# Mutating a minibinder against sporulation protein YabP

Target, the bacterial sporulation protein YabP: MEEKNYNNTAKSHKVLLVNRGNGAFSGVVDVLSFDVAEILLETELGMLLIKGQDLHVNRLSLEKGEVDIEGRIDSLTYSDVKTAGKQAESLLGRLFR

Starting design, a 63-residue minibinder: SPIIYRVYVKEKDDIDWAKVVFDSEDEALEFAKEARKNGLDYPVGFNQYDEEYKKEFLKKVEQ

This is the structural model for those sequences.
Amino acid sequence: MEEKNYNNTAKSHKVLLVNRGNGAFSGVVDVLSFDVAEILLETELGMLLIKGQDLHVNRLSLEKGEVDIEGRIDSLTYSDVKTAGKQAESLLGRLFR
Amino acid sequence: SPIIYRVYVKEKDDIDWAKVVFDSEDEALEFAKEARKNGLDYPVGFNQYDEEYKKEFLKKVEQ
């Protein structure tokens, strides 16, 4: 199964960091986890892991694909994401050998 | 509109993620529990964001 946006063209992914203390992110597909040390986002360009200290999500609008965070930002790391098939037996065999 | 579940795992020896999409809570739980049993992280996203529902889902995975 593949997710699709019925009403939108993919938004541009932008990052604005101010003084390593405030971050504004666009092109955000989902916020997958967050705590004071890490925030994991899926973006239009892949997964984005934000590491830091005292991190908080100040504003979240997945309809607009926007996230604002606050805290002390240490790093931003991108990685790729691929949609895998639903056949659990095949996927589990590949992932859990 | 039904809830869609996205479960993310990293493939063995890879830095990149795999995303598996489910339209059933039970199937998503089964997959996340298997990932947990194998020592993998299993971040989850939903098409209808609800932080309390997410917390309850993750509790079920860890039972």
């Amino acid at each position: 199964m593949e997710e699709k946006n019925y009403n939108n063209t993919a938004k541009s992914h932008k990052v604005l960091l101010v003084n390593r203390g405030n971050g504004a992110f666009s092109g955000v597909v989902d916020v997958l986890s967050f705590d004071v040390a890490e925030i994991l986002l899926e973006t239009e360009l892949g997964m984005l892991l934000i590491k830091g200290q005292d991190l908080h999500v100040n504003r979240l609008s997945l309809e607009k694909g926007e996230v604002d965070i606050e805290g002390r930002i240490d790093s931003l790391t991108y990685s790729d994401v691929k949609t895998a098939g639903k056949q659990a037996e095949s996927l589990l065999g590949r992932l859990f050998r | 509109s039904p809830i869609i579940y996205r479960v993310y795992v990293k493939e063995k020896d890879d830095i990149d993620w795999a995303k598996v999409v489910f339209d059933s809570e039970d199937e998503a739980l089964e997959f996340a529990k298997e990932a947990r049993k194998n020592g993998l992280d299993y971040p989850v996203g939903f098409n209808q964001y609800d932080e309390e529902y997410k917390k309850e889902f993750l509790k079920k995975v860890e039972q």

Every structure and binding outcome here is predicted by computation, and none has been measured.

## The site

The target offers a set of strands and a helix. On the strands, hydrophobic L32, L40, M47 and V81 lie alongside acidic D30 and E42. The helix presents L91, L92, L95 and F96.

The binder's second strand pairs with the backbone of target D80, K82 and A84. Binder Y8, W17 and P43 cover the hydrophobic patch on the strands, while binder R6 and K19 form salt bridges to the acids. The binder's first helix rests against the target helix.

## L40Y and K54H

Binder L40, in a loop, leans on target F96, and binder K54, in the second helix, hydrogen-bonds to the backbone of target V31 and L32. The mutant underperforms the starting design in silico. Y40 only grazes target L95, and H54 scarcely reaches target L32. Histidine is probably too short to replace lysine's hydrogen bonds, although either mutation could be responsible.

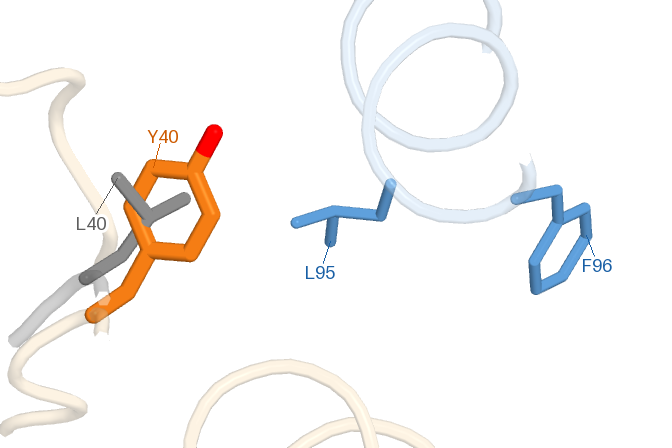
Binder L40Y near target L95 and F96, with the old side chain gray, the new one orange and target residues blue. The close-ups each come from a single predicted structure, whose polar contacts are dashed; a bond that most other predictions lack is treated as absent in the text.

## V9W and N38F

Binder V9, in the first strand, touches target L95, and binder N38, in the first helix, touches target F96. With both made aromatic, computed binding goes down. W9 meets target A88 and L91, and F38 covers target L95 and F96, but binder L40 loses F96. The rings may displace existing packing more than they add to it.

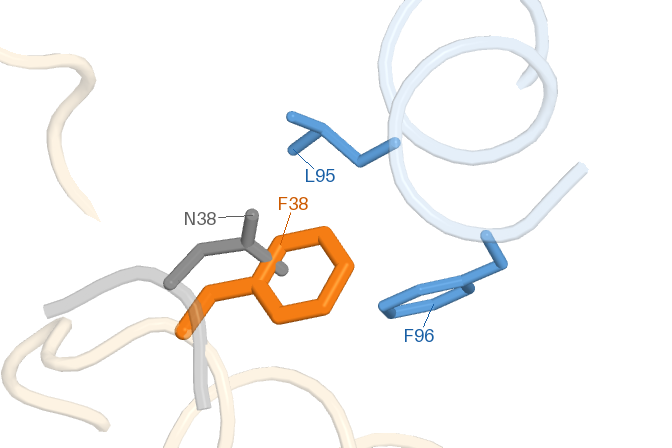
Binder N38F beside target L95 and F96.

## D41V and P43Y

Both positions lie in the binder's third strand, where D41 has no lasting target contact and P43 sits on target L32 and L40. Computed binding goes up, and both mutations are carried forward. Y43 keeps proline's partners and adds target S33, while V41 stays off the interface. Wider coverage is a plausible reason, though both new residues also generally suit strands better than the old ones.

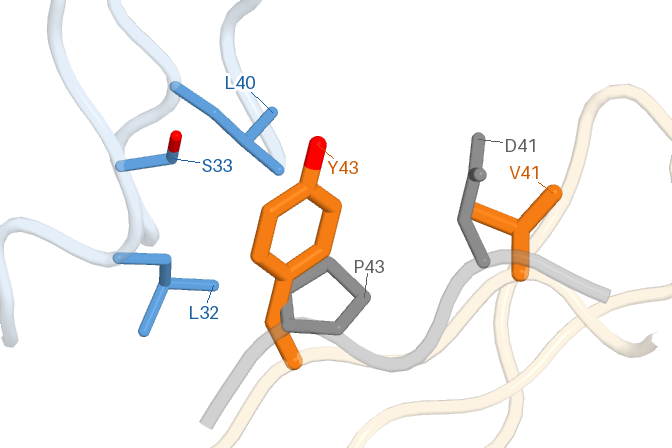
Binder P43Y and D41V with target L32, S33 and L40.

## Y8F and F46G

Binder Y8, in the first strand, nestles among target L32, E42, M47 and V81 and hydrogen-bonds to E42. Binder F46, in the third strand, bonds through its backbone to target D30. In silico, this mutant underperforms the best design so far. F8 keeps the packing and G46 the backbone bond, but target E42 loses both the hydrogen bond and its salt bridge with binder K19, pairing with binder R6 instead. The missing hydroxyl may matter, and glycine may loosen the strand.

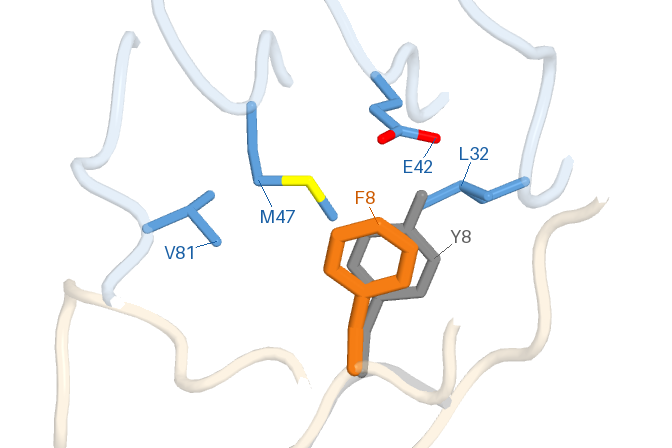
Binder Y8F among target L32, E42, M47 and V81.

## L40F and Y43K

Binder L40 now only brushes target L95, while binder Y43 spans target L32, S33 and L40. Computed binding is about unchanged, and neither mutation is kept. F40 reaches target L92 and F96, and K43 retains all of tyrosine's partners. Lysine's long aliphatic stem may stand in for the ring, or a gain at one position may offset a loss at the other.

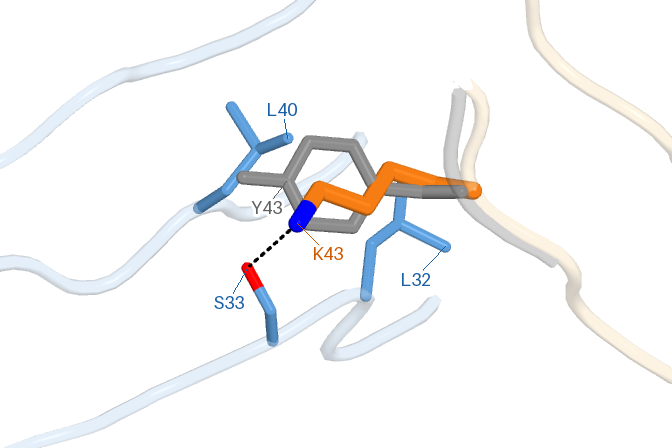
Binder Y43K with target L32, S33 and L40.

## V21K and Y43I

Binder V21, in the second strand, lightly touches target T83, and binder Y43 covers target L32, S33 and L40. The pair underperforms in silico. K21 finds no steady partner, and I43 holds only target L32. This suggests that position 43 needs reach, which tyrosine and lysine have and isoleucine lacks, though V21K may contribute.

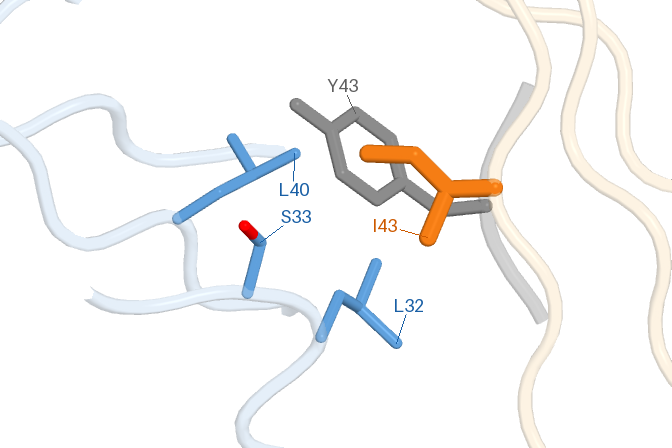
Binder Y43I with target L32, S33 and L40.

## R6E and E34L

Binder R6, in the first strand, forms a salt bridge with target D30. Binder E34, in the first helix, lies against target L92 and F96. Computed binding goes down sharply. E6 loses the bridge and sits close to the like charge of target E42, while L34 contacts target L95 and F96. Reversing a charge beside the target's acids is the likelier cause, although it is not tested alone.

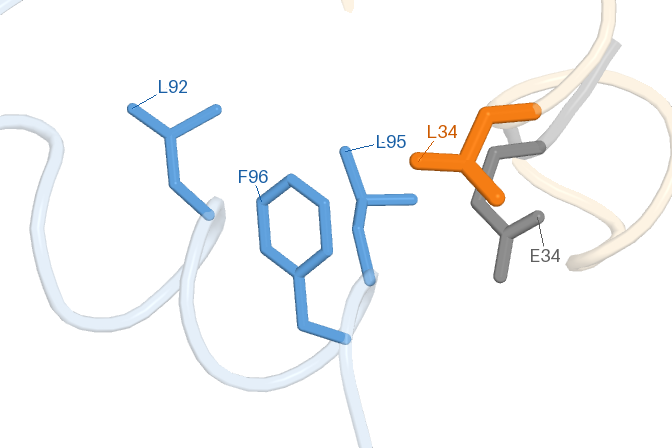
Binder E34L beside target L92, L95 and F96.

## R6K and Y8V

Here the mutations fall on binder R6, the partner of target D30, and binder Y8, which contacts target L32, E42, M47 and V81. The mutant underperforms in silico. K6 bridges to both target acids, but V8 touches only L32 and cannot hydrogen-bond to E42. Since the positive charge survives, losing the tyrosine is the more probable explanation.

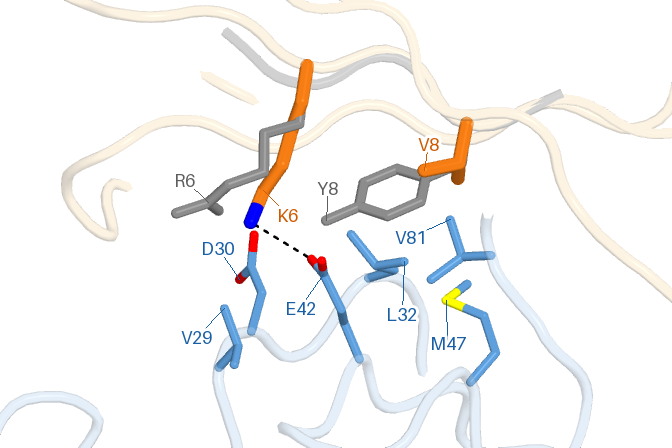
Binder Y8V and R6K with target D30, L32, E42, M47 and V81.

## F22L and L40E

Binder F22, in the second strand, and binder L40 make only glancing contact with target A88 and L95, respectively. Replacing them sends computed binding down. L22 has no stable contact, E40 forms a salt bridge with target R94, and binder N38 loses target F96. The new bridge may not repay placing a charge by a hydrophobic helix, or F22 may support the binder's own fold.

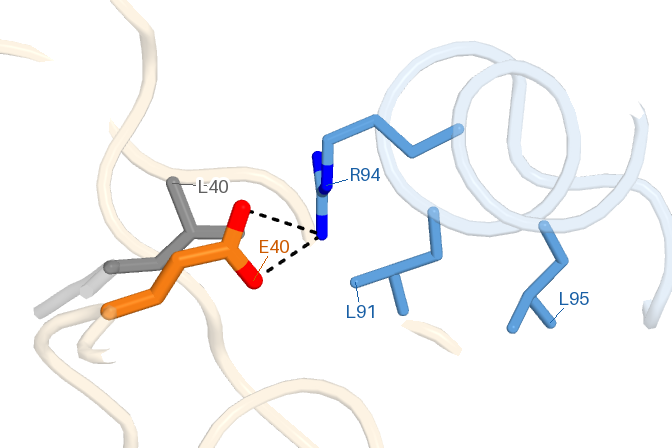
Binder L40E near target L91, R94 and L95.

## D16Y and W17L

Binder D16, in a loop, hydrogen-bonds to the backbone of target D80 despite their like charges. Binder W17, in the second strand, covers target L40, M47 and V81 and pairs with the backbone of target D80 and K82. The mutant underperforms by a wide margin in silico. Y16 touches D80 without the hydrogen bond, and L17 keeps only M47 and the bond to K82. Losing packing and strand pairing together probably outweighs any relief from charge repulsion.

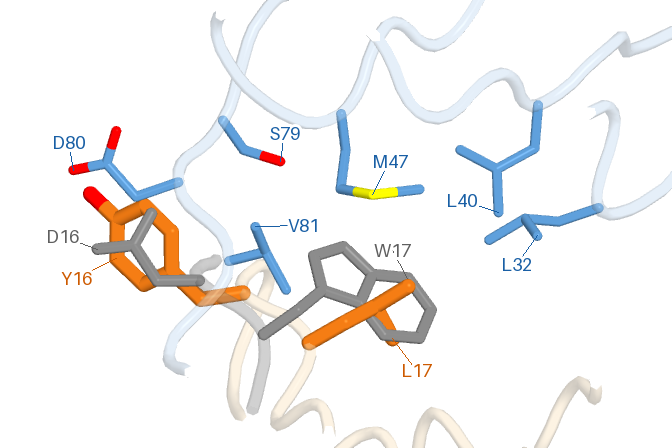
Binder W17L and D16Y with target L40, M47, S79, D80 and V81.

## R6K and V21F

Binder R6 pairs with target D30, and binder V21 just reaches target T83. This mutant outperforms the best design so far in silico and takes its place. K6 preserves the salt bridge, F21 settles against T83, and binder E51 gains contact with target F34. Fuller packing on T83 is a reasonable explanation, but the two mutations' effects cannot be separated.

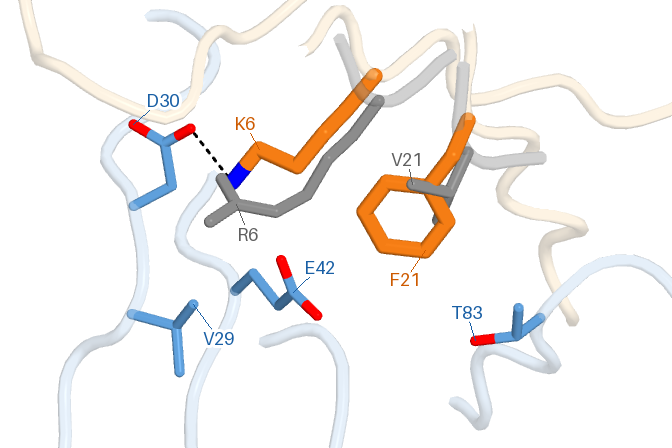
Binder R6K and V21F with target V29, D30, E42 and T83.

## Y8F and Q48G

Binder Y8 now lies against target L32, E42 and M47, still hydrogen-bonded to E42. Binder Q48, in a loop, has no regular target partner. Computed binding goes down. F8 keeps the packing and adds target V81 but loses the hydrogen bond, and G48 remains off the interface. The hydroxyl is again a suspect, as is a more flexible loop.

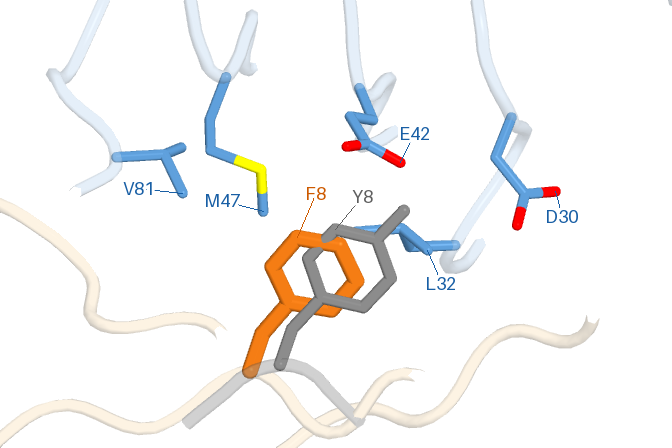
Binder Y8F with target D30, L32, E42, M47 and V81.

## K10R and A18V

Binder K10, in the first strand, has no persistent target contact, and binder A18, in the second, skims target V81, K82 and L91. Computed binding goes up, so both mutations are kept. R10 also lacks a steady partner, while V18 packs against target L91 and binder E34 picks up target L92. Valine plausibly fills a small gap and favors the strand. The contacts reveal no role for R10.

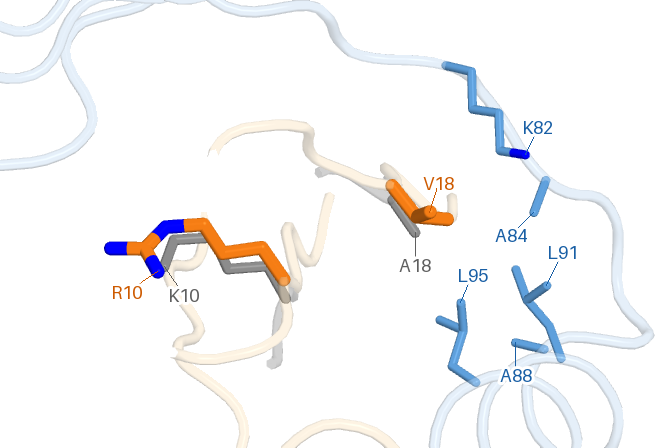
Binder A18V and K10R with target K82, A84, A88, L91 and L95.

## K6R and Y8F

Binder K6 bridges to target D30, and binder Y8 donates its hydrogen bond to target E42. In silico, the mutant underperforms. R6 bridges to both acids, while F8 adds target V81 and gives up the hydrogen bond. Every mutant carrying Y8F has fared worse, whatever its companion, which points to the hydroxyl without isolating it.

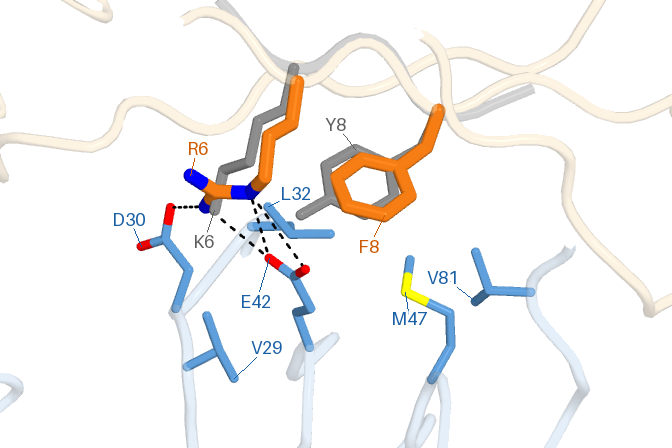
Binder Y8F and K6R with target D30, L32, E42, M47 and V81.

## V18F and F31V

Binder V18 touches target L91, and binder F31, in the first helix, rests on target A88 and L92. Swapping the two side chains brings computed binding down. F18 contacts target K82 and L91, while V31 touches target F96 in place of A88 and L92. Binder E34 also loses L92. Bulk added to the strand apparently cannot replace bulk removed from the helix.

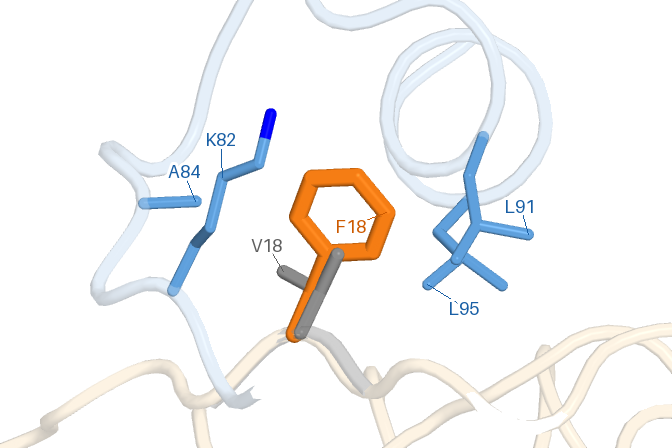
Binder V18F with target K82, A84, L91 and L95.

## K19Y and K54W

Binder K19, in the second strand, forms a salt bridge with target E42 and pairs with the backbone of target K82 and A84. Binder K54 hydrogen-bonds to the backbone of target V31 and L32. Computed binding goes down steeply. Y19 keeps the strand pairing and lies along target V81, K82 and T83 but forfeits the bridge, and W54 hardly meets L32. The binder shifts on the target, with its K6 leaving target D30 for E42. Both lysines may help hold it in position.

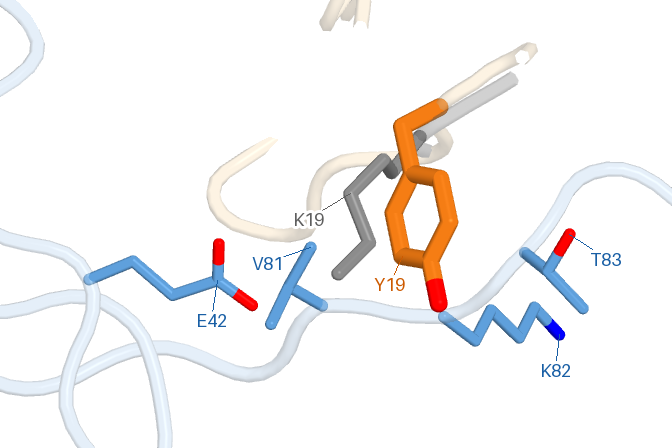
Binder K19Y with target E42, V81, K82 and T83.

## The best design

The overall best carries R6K, K10R, A18V, V21F, D41V and P43Y. It far outperforms the starting design in silico, and its interface is predicted with confidence.

Its sequence: SPIIYKVYVREKDDIDWVKVFFDSEDEALEFAKEARKNGLVYYVGFNQYDEEYKKEFLKKVEQ

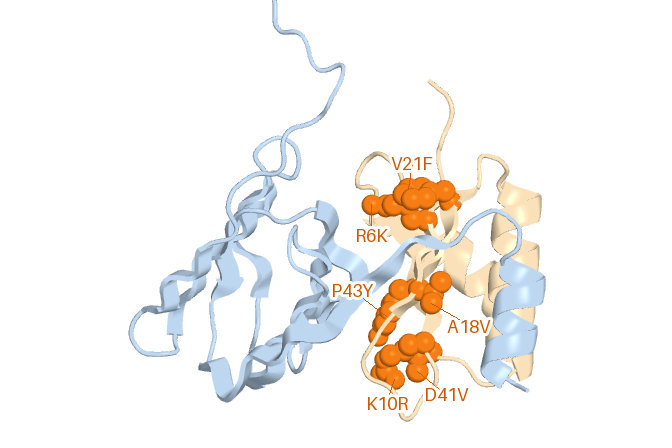
The whole final complex, with the target pale blue, the binder pale orange and side chains that differ from the start as orange spheres.

## What YabP wants from a binder

Because the mutations come in pairs, preferences at single positions are inferences. The predictions favor a binder strand paired with target D80, K82 and A84, with binder W17 and Y8 covering the neighboring hydrophobic patch and the Y8 hydroxyl reaching target E42. They favor positive side chains at binder positions 6 and 19, facing target D30 and E42, and lysine at 54 for the backbone of target V31 and L32.

Around this core, they favor a long side chain at binder position 43 across target L32, S33 and L40, and phenylalanine at 21 against target T83. Binder V18 and F31 suit the target helix at A88, L91 and L92.

The predictions disfavor an acid at binder position 6 or 40, smaller side chains at 8, 17 or 31, and rings in place of the lysines at 19 and 54. Extra aromatic bulk toward the target helix brings no computed gain in the combinations tried.